# Tuning a minibinder against an HTH hxlR-type domain-containing protein

The target was an HTH hxlR-type domain-containing protein: MGKSNFKSEPGIERQLALQDALDILRGKWKILILRSLYLYGTMRFKDLLEASKNITPKVLSNELQQLELNLLITRTVNNTKPITVSYELTNHAIETLPVIKALIEFGLKHRKKIKDN

The starting minibinder was: GEEERERILREKVREMERGIRRVRELAKKYGLEKEFEKADKENKKTFLKVKRAHSKLTDRNLRLLGFIMKDYVSNVKRIIEEAKEEKEKRERRR

A model of the two together, with the target as the first chain:
Amino acid sequence: MGKSNFKSEPGIERQLALQDALDILRGKWKILILRSLYLYGTMRFKDLLEASKNITPKVLSNELQQLELNLLITRTVNNTKPITVSYELTNHAIETLPVIKALIEFGLKHRKKIKDN
Amino acid sequence: GEEERERILREKVREMERGIRRVRELAKKYGLEKEFEKADKENKKTFLKVKRAHSKLTDRNLRLLGFIMKDYVSNVKRIIEEAKEEKEKRERRR
């Protein structure tokens, strides 16, 4: 029968997957950055800085680095004068769009629930 | 290639157009044409903005446009279904 304390099962994998999703999307800025790239397409660092009000350049750089490491954005160094850096969603990032939509829809329902009571 | 992507895009657009037409007919059935026109105008604006921002016909953009087309139809449908429920609630109070 094998060892009772060793288990490879879908429940454990799903729990770890949920943790991964939360870790990847956690924080104030990652979802906002992904949404900006969805709405506006390819954006330069300065465009993202302006779109993400009150973020510092250091924080934005760190958030973008994490999104790139998680394969959600592509960073491109452009041969412009001066040199610019652009960001765009990867194909993998498209998988986050339904999650963001669901968060928005729950938020809207929640706001209506609070207002109506 | 690019020709196949264009064919797929045209079929997705036709699906989106059929979906919106069905929601318009639903709204008409319930006397919600004004609510439909407002919801459609607002959600179509977002769809067109995203479409412009992702105009190069790549595999990624085709997937993204597929998402926004479905999102547009579903949002208008949800708004109409919510309006229908509110109208029925008011009519029961009479």
């Amino acid at each position: 029968m094998g060892k009772s304390n060793f288990k490879s099962e879908p429940g454990i994998e799903r729990q770890l997957a949920l943790q991964d999703a939360l870790d990847i999307l956690r924080g104030k800025w990652k979802i906002l950055i992904l949404r900006s790239l969805y709405l506006y397409g390819t954006m330069r660092f300065k465009d993202l800085l302006e779109a993400s009000k009150n973020i510092t350049p250091k924080v934005l750089s760190n958030e973008l680095q994490q999104l790139e490491l998680n394969l959600l954005i592509t960073r491109t160094v452009n041969n412009t004068k001066p040199i610019t850096v652009s960001y765009e969603l990867t194909n993998h990032a498209i998988e986050t769009l339904p999650v963001i939509k669901a968060l928005i829809e729950f938020g809207l329902k929640h706001r209506k629930k609070i207002k109506d009571n | 290639g690019e020709e196949e992507r264009e064919r797929i895009l045209r079929e997705k657009v036709r699906e989106m157009e059929r979906g919106i037409r069905r929601v318009r007919e639903l709204a008409k059935k319930y006397g919600l044409e004004k609510e439909f026109e407002k919801a459609d105008k607002e959600n179509k604006k977002t769809f067109l903005k995203v479409k412009r921002a992702h105009s190069k016909l790549t595999d990624r953009n085709l997937r993204l446009l597929g998402f926004i087309m479905k999102d547009y139809v579903s949002n208008v449908k949800r708004i109409i279904e919510e309006a229908k429920e509110e109208k029925e609630k008011r009519e029961r109070r009479r």

Every structure and binding outcome here came from a structure prediction model, and none was measured in an experiment.

## The target's Tyr40 and Asn91 patches

The first variant carried Ala53→Phe, in the binder's second helix, and ranked about level with the starting design. Alanine already rested against the target's Tyr40, and phenylalanine found no further partner. Elsewhere, the binder's Arg60 added a packing contact with target Leu89. The starting design remained the current lead.

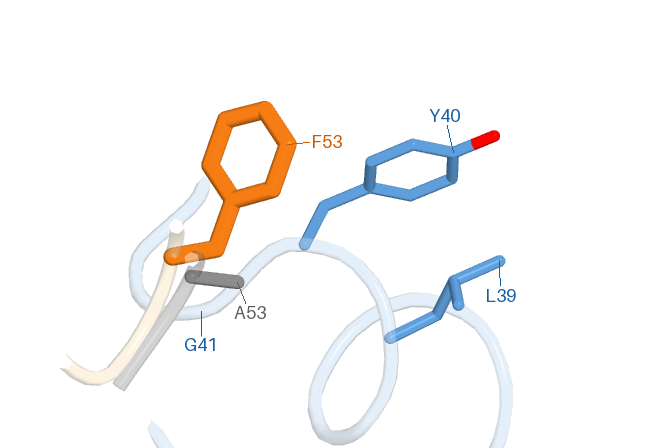
Ala53→Phe, with the old side chain in gray, the new one in orange, and the target's Leu39, Tyr40 and Gly41 in blue. Throughout, dashed lines are the polar contacts of just the one model drawn; the discussion ignores those that don't recur across predictions.

Arg63→Gly, in the binder's third helix, left predicted affinity essentially unchanged. Arginine had hydrogen-bonded to the target's Asn91, leaned against Asn91 and Ile94, and formed a salt bridge with Glu95. Glycine only grazed Ile94. Those interactions apparently contributed little overall, as can happen when polar groups are served just as well by water. The mutation was not kept.

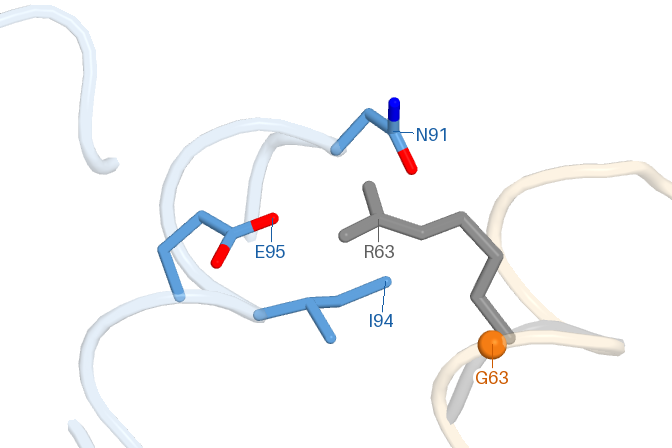
Arg63→Gly beside the target's Asn91, Ile94 and Glu95.

With Ala53→Met and Arg63→Tyr together, predicted affinity fell sharply. The original residues had touched target Tyr40 and the Asn91 patch, respectively, but this variant could not be placed reliably on the target. There were no trustworthy new contacts to explain the loss, and neither mutation could be blamed alone.

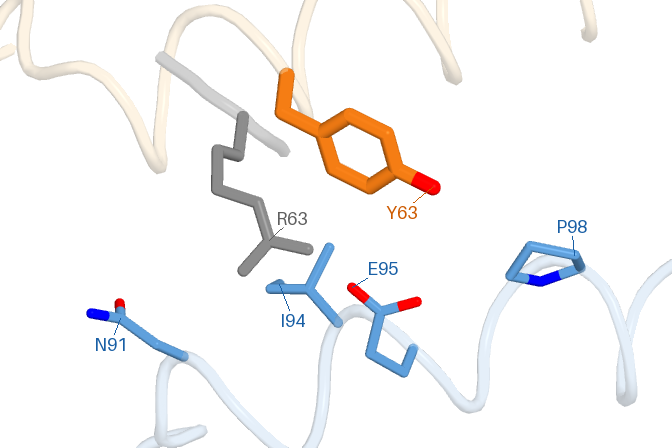
Arg63→Tyr with the target's Asn91, Ile94, Glu95 and Pro98.

Lys49→Arg, in the binder's second helix, made no real difference to the ranking. Lysine had both lain against the target's Tyr40 and hydrogen-bonded to it. Arginine kept only the packing, which suggested that the hydrogen bond was dispensable. The current lead stayed as it was.

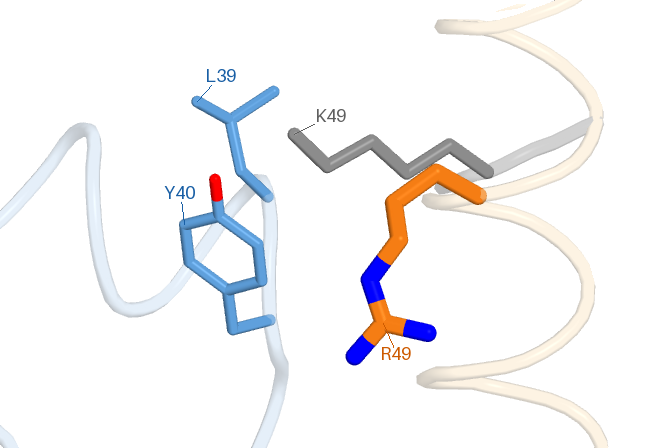
Lys49→Arg next to the target's Leu39 and Tyr40.

The Ala53→Tyr variant ranked alongside the current lead and was set aside. Like alanine and phenylalanine, tyrosine contacted only the target's Tyr40. The position seemed to have room for an aromatic ring without gaining anything from one.

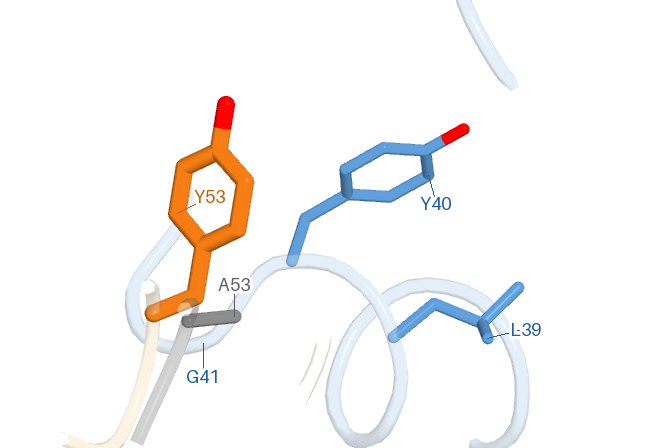
Ala53→Tyr near the target's Leu39, Tyr40 and Gly41.

## From the target's Tyr38 to Glu88 and Lys101

Pairing Val50→Tyr in the binder's second helix with Leu64→Ile in its third lowered predicted affinity. Valine had touched the target's Tyr38 and Leu39, whereas tyrosine met Leu39 and Tyr40. Isoleucine kept leucine's partners, target Tyr38 and Ile94.

Other contacts shifted too. The binder's His54 reached target Leu39, its Asp71 hydrogen-bonded to Tyr38, and its Arg78 met Leu108. Meanwhile its Arg60 came away from target Thr90 and Asn91, and its Arg63 lost a hydrogen bond to the Asn91 backbone. The bulky tyrosine may have nudged the binder out of position, although this pair alone could not show which mutation was responsible.

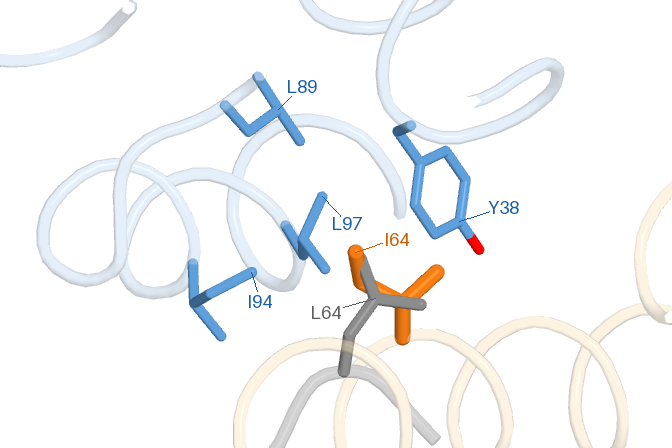
Leu64→Ile among the target's Tyr38, Leu89, Ile94 and Leu97.

Arg60→Pro, early in the binder's third helix, ranked far lower. Arginine had formed a salt bridge with the target's Glu88, hydrogen-bonded to the backbone of Leu89, and lain along Thr90, Asn91 and Ile94. With proline, the model found no dependable binding arrangement. Proline has no charge or hydrogen bond donor and can distort a helix, so either lost contacts or altered shape could have been the cause.

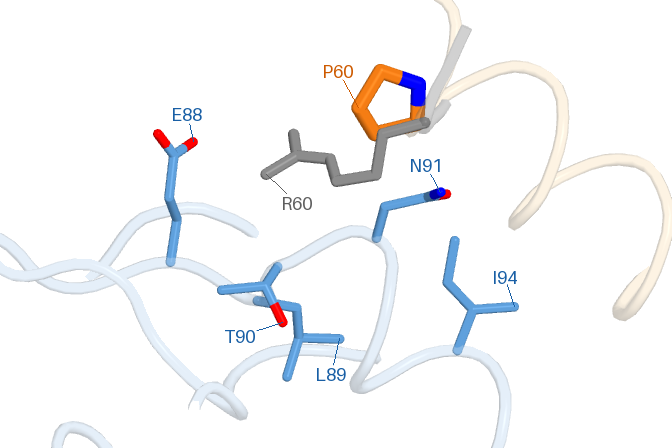
Arg60→Pro, with the variant laid onto the earlier design's pose, beside the target's Glu88, Leu89, Thr90, Asn91 and Ile94.

Asp71→Arg, farther along the same helix, sent predicted affinity down steeply. Aspartate had sat against the target's Lys101 and formed a salt bridge with it, while the variant's position on the target was uncertain. A likely reason was the charge reversal, which would replace an attraction with repulsion between two positive side chains.

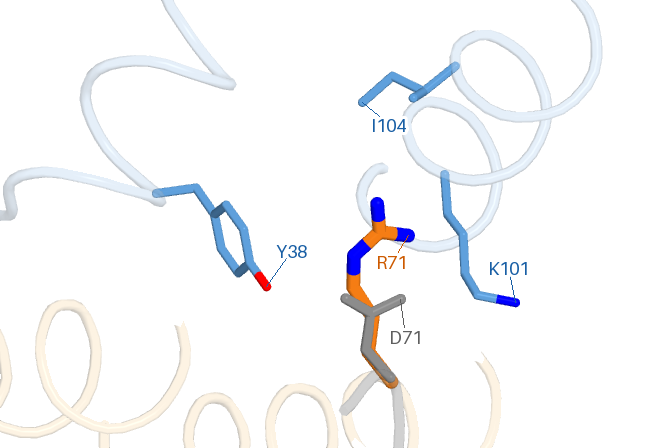
Asp71→Arg with the target's Tyr38, Lys101 and Ile104.

A variant combining Phe67→Tyr and Ile68→Met, both in the third helix, ranked about the same as the current lead and was not kept. Phenylalanine had contacted the target's Tyr38, Leu97, Pro98 and Lys101. Tyrosine retained Leu97 and Pro98 and added a hydrogen bond to the Leu97 backbone, perhaps offsetting the lost packing. At position 68, isoleucine had only brushed target Tyr38, and methionine had no consistent partner.

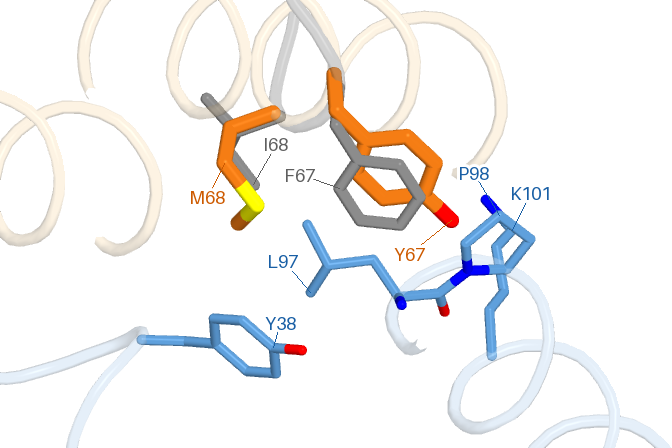
Phe67→Tyr and Ile68→Met near the target's Tyr38, Leu97, Pro98 and Lys101.

## The third helix beside the target's Ile94

Leu64→Ile on its own raised predicted affinity, and this variant became the current lead. Both side chains touched the target's Tyr38 and Ile94, so the contacts did not explain the gain. Isoleucine branches closer to the backbone and may have fitted these particular surroundings better. The result also pointed to Val50→Tyr as the liability in the earlier pair.

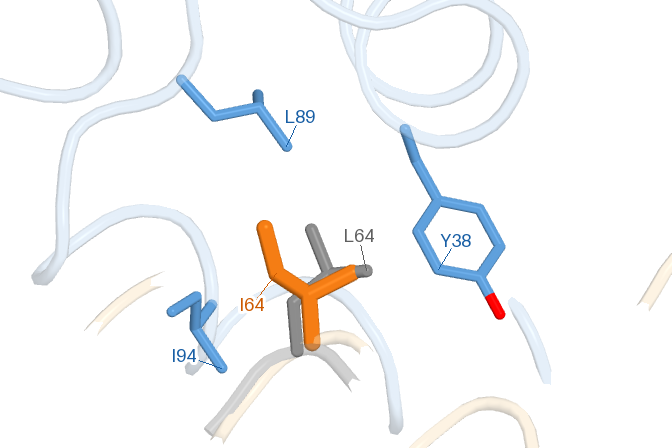
Leu64→Ile beside the target's Tyr38, Leu89 and Ile94.

Lys49→Val, together with the reversal Ile64→Leu, ranked lower. Valine preserved the contact with target Tyr40, but leucine now touched Ile94 without reaching Tyr38. The binder's Phe67 also lost Tyr38, while its loop residue His54 settled against target Tyr38 and Gly41. Undoing the previous gain plausibly contributed, though valine's share could not be separated out.

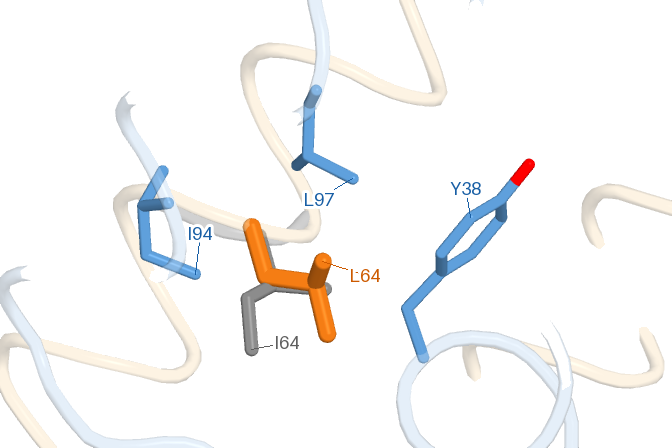
Ile64→Leu with the target's Tyr38, Ile94 and Leu97.

With Arg60→Lys, predicted affinity rose, and Lys60 joined Ile64 in the current lead. Lysine maintained both the salt bridge to the target's Glu88 and the hydrogen bond to the Leu89 backbone. Its packing moved from Asn91 and Ile94 to Thr90 and Asn91. A compact amino group may have suited this short stretch of target strand better than arginine's broad, flat tip, while supplying the same positive charge.

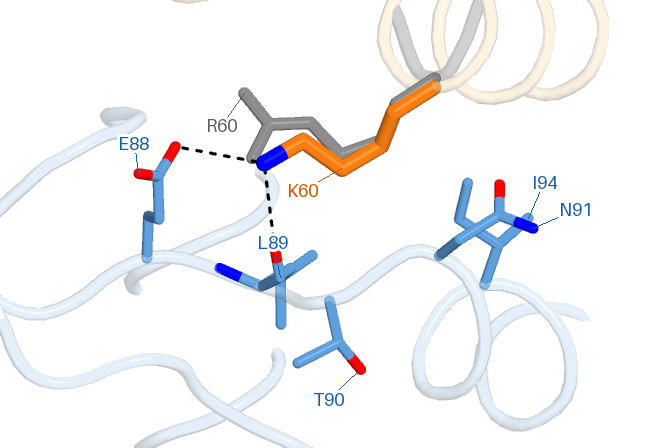
Arg60→Lys alongside the target's Glu88, Leu89, Thr90, Asn91 and Ile94.

## The hydrophobic surface around the target's Leu97

The binder mutation Phe67→Leu caused a large fall in predicted affinity. The ring had spanned the target's Tyr38, Leu97, Pro98 and Lys101, of which leucine reached only Leu97. The binder's Val50 also lost touch with Tyr38. New hydrogen bonds from binder Asp71 to target Tyr38 and from binder Ser74 to target Lys101 did not make up the difference. This surface appeared to need the breadth of a ring as well as a hydrophobic partner.

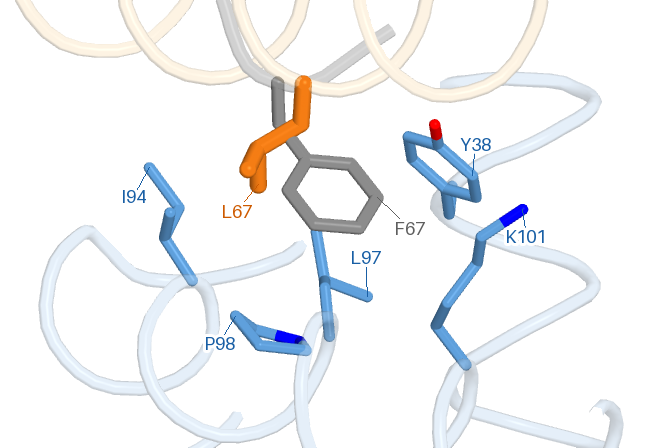
Phe67→Leu among the target's Tyr38, Ile94, Leu97, Pro98 and Lys101.

Ile64→Tyr ranked far below the current lead. Tyrosine kept the target's Tyr38 and Ile94, extended to Leu89 and Leu97, and hydrogen-bonded to the backbones of Thr90 and Ile94. The binder's Arg63 lost its salt bridge with target Glu95 and its bond to the Asn91 backbone, but the earlier glycine variant made those losses an unlikely explanation by themselves. More plausibly, the ring crowded the site, and its extra contacts came at the cost of a strained fit.

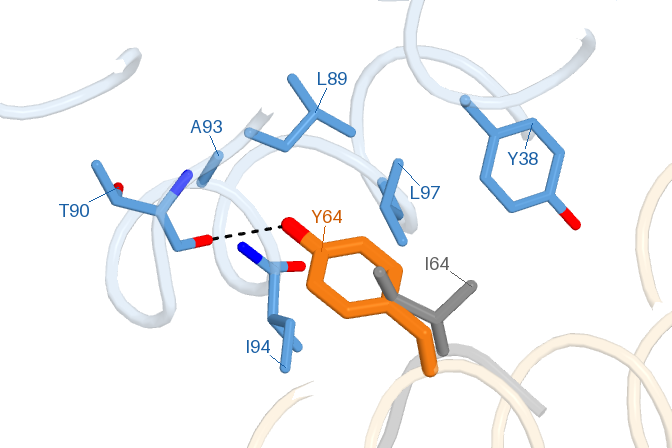
Ile64→Tyr with the target's Tyr38, Leu89, Thr90, Ala93, Ile94 and Leu97.

When Ile64→Met was combined with Asn75→Tyr, predicted affinity dropped heavily. Methionine added the target's Leu89 and Leu97 to isoleucine's partners. Farther down the third helix, asparagine had hydrogen-bonded to target Lys101, whereas tyrosine made no lasting contact, and the binder's Ser74 bonded to Lys101 instead. Crowding at position 64, the loss of asparagine, or both could have been responsible.

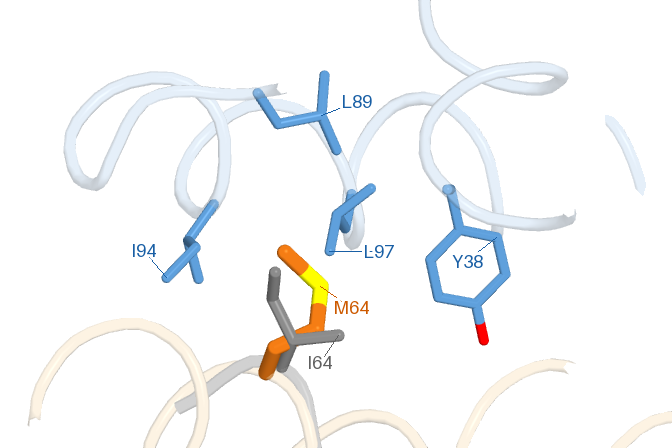
Ile64→Met beside the target's Tyr38, Leu89, Ile94 and Leu97.

## Both helices around the target's Tyr38 and Leu39

The variant with Lys49→Met and Ile68→Ala ranked higher, and both mutations entered the current lead. Lysine had rested against the target's Tyr40, while methionine covered Leu39 as well. Alanine touched target Tyr38, as isoleucine had in the preceding lead. A flexible, uncharged side chain may have suited the Leu39 and Tyr40 surface, and a smaller residue may have eased the fit at Tyr38, but neither mutation was tested alone.

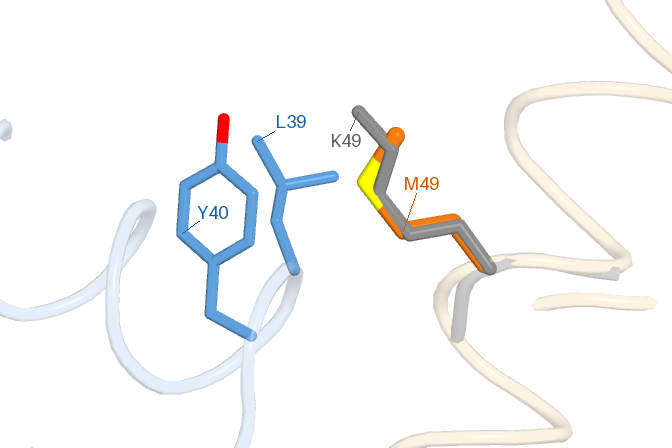
Lys49→Met against the target's Leu39 and Tyr40.

In this background, Ile64→Leu left predicted affinity about where it was, and isoleucine stayed. Leucine contacted the same target residues, Tyr38 and Ile94, and the binder's Arg63 gained packing against target Asn91. Isoleucine's earlier advantage therefore seemed to depend on the residues around it.

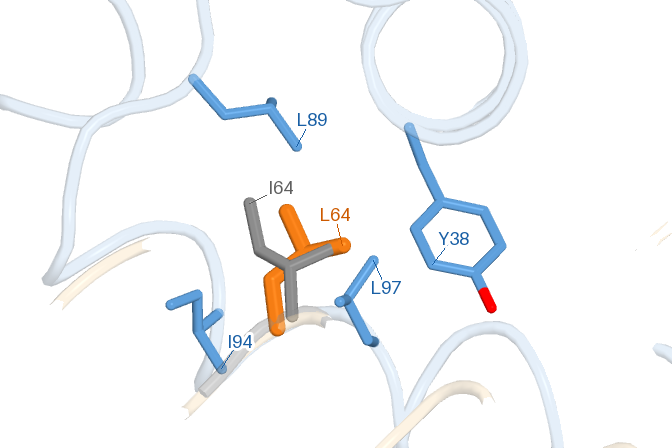
Ile64→Leu near the target's Tyr38, Leu89, Ile94 and Leu97.

Phe67→Leu, repeated on the current lead, ranked lower. Leucine again held on to the target's Leu97 while giving up Tyr38, Pro98 and Lys101. The penalty was less severe than before, but seeing it in both backgrounds strengthened the case for an aromatic ring here.

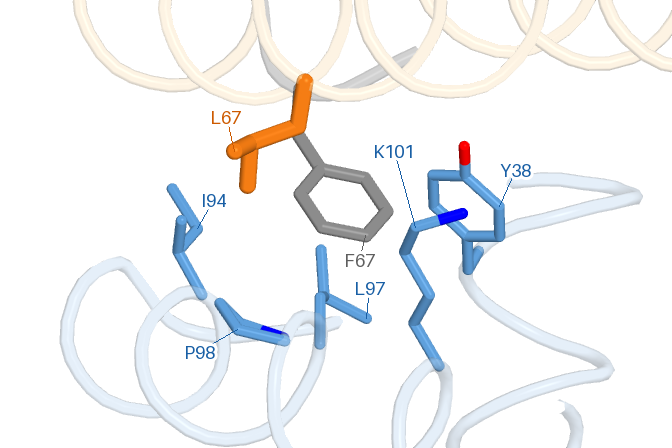
Phe67→Leu with the target's Tyr38, Ile94, Leu97, Pro98 and Lys101.

Val50→Ile produced no appreciable change in rank, so valine was retained. Both residues lay against the target's Tyr38 and Leu39. Unlike tyrosine, the slightly larger isoleucine preserved those partners, but its extra carbon reached nothing new.

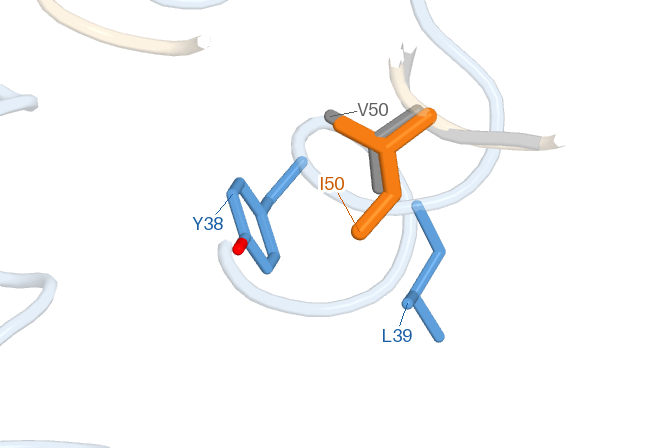
Val50→Ile next to the target's Tyr38 and Leu39.

## The whole interface

The best design overall carried Lys49→Met, Arg60→Lys, Leu64→Ile and Ile68→Ala. It ranked far higher than the starting design, and its interface was predicted with confidence.

Its sequence was: GEEERERILREKVREMERGIRRVRELAKKYGLEKEFEKADKENKKTFLMVKRAHSKLTDKNLRILGFAMKDYVSNVKRIIEEAKEEKEKRERRR

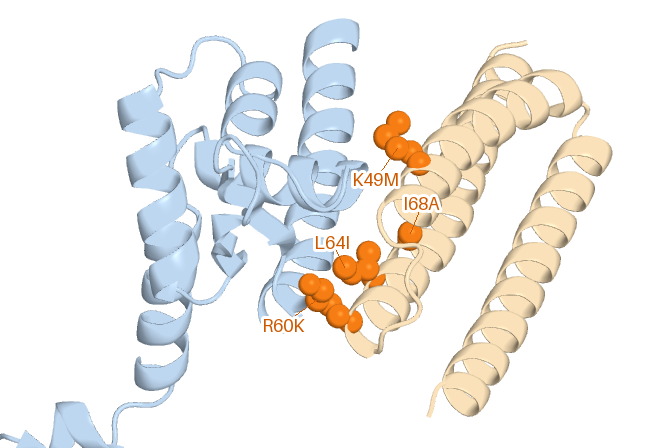
The whole final complex, with the target in pale blue, the binder in pale orange, and the side chains that differ from the start as orange spheres.

The predictions favored a hydrophobic center on the binder's third helix, flanked by complementary charges. Position 64 did best with a medium, branched side chain against the target's Tyr38 and Ile94, with isoleucine matching or beating leucine. Position 67 favored an aromatic ring over target Leu97 and Pro98. On one side, a positive residue at 60, preferably lysine, paired with target Glu88 and the Leu89 backbone. On the other, the binder's Asp71 paired with target Lys101, joined by a hydrogen bond from binder Asn75.

Along the target's Tyr38, Leu39 and Tyr40, the predictions favored valine or isoleucine at binder position 50, and methionine at 49 in combination with alanine at 68. Binder positions 53 and 63 were more forgiving of single changes, accepting aromatic rings and glycine, respectively. The binder's His54 bonded to the target's Tyr38 backbone and its Glu86 formed a salt bridge with target Lys112, but neither position was varied.

The binder changes to avoid, by these predictions, were proline at 60, tyrosine at 64, leucine at 67, arginine at 71 and probably tyrosine at 50. Met53 with Tyr63, Met64 with Tyr75, and Val49 with Leu64 were disfavored as pairs. Extra contacts alone were a poor guide to predicted affinity, which seemed to depend more on matching each side chain's size and charge to its patch of the target.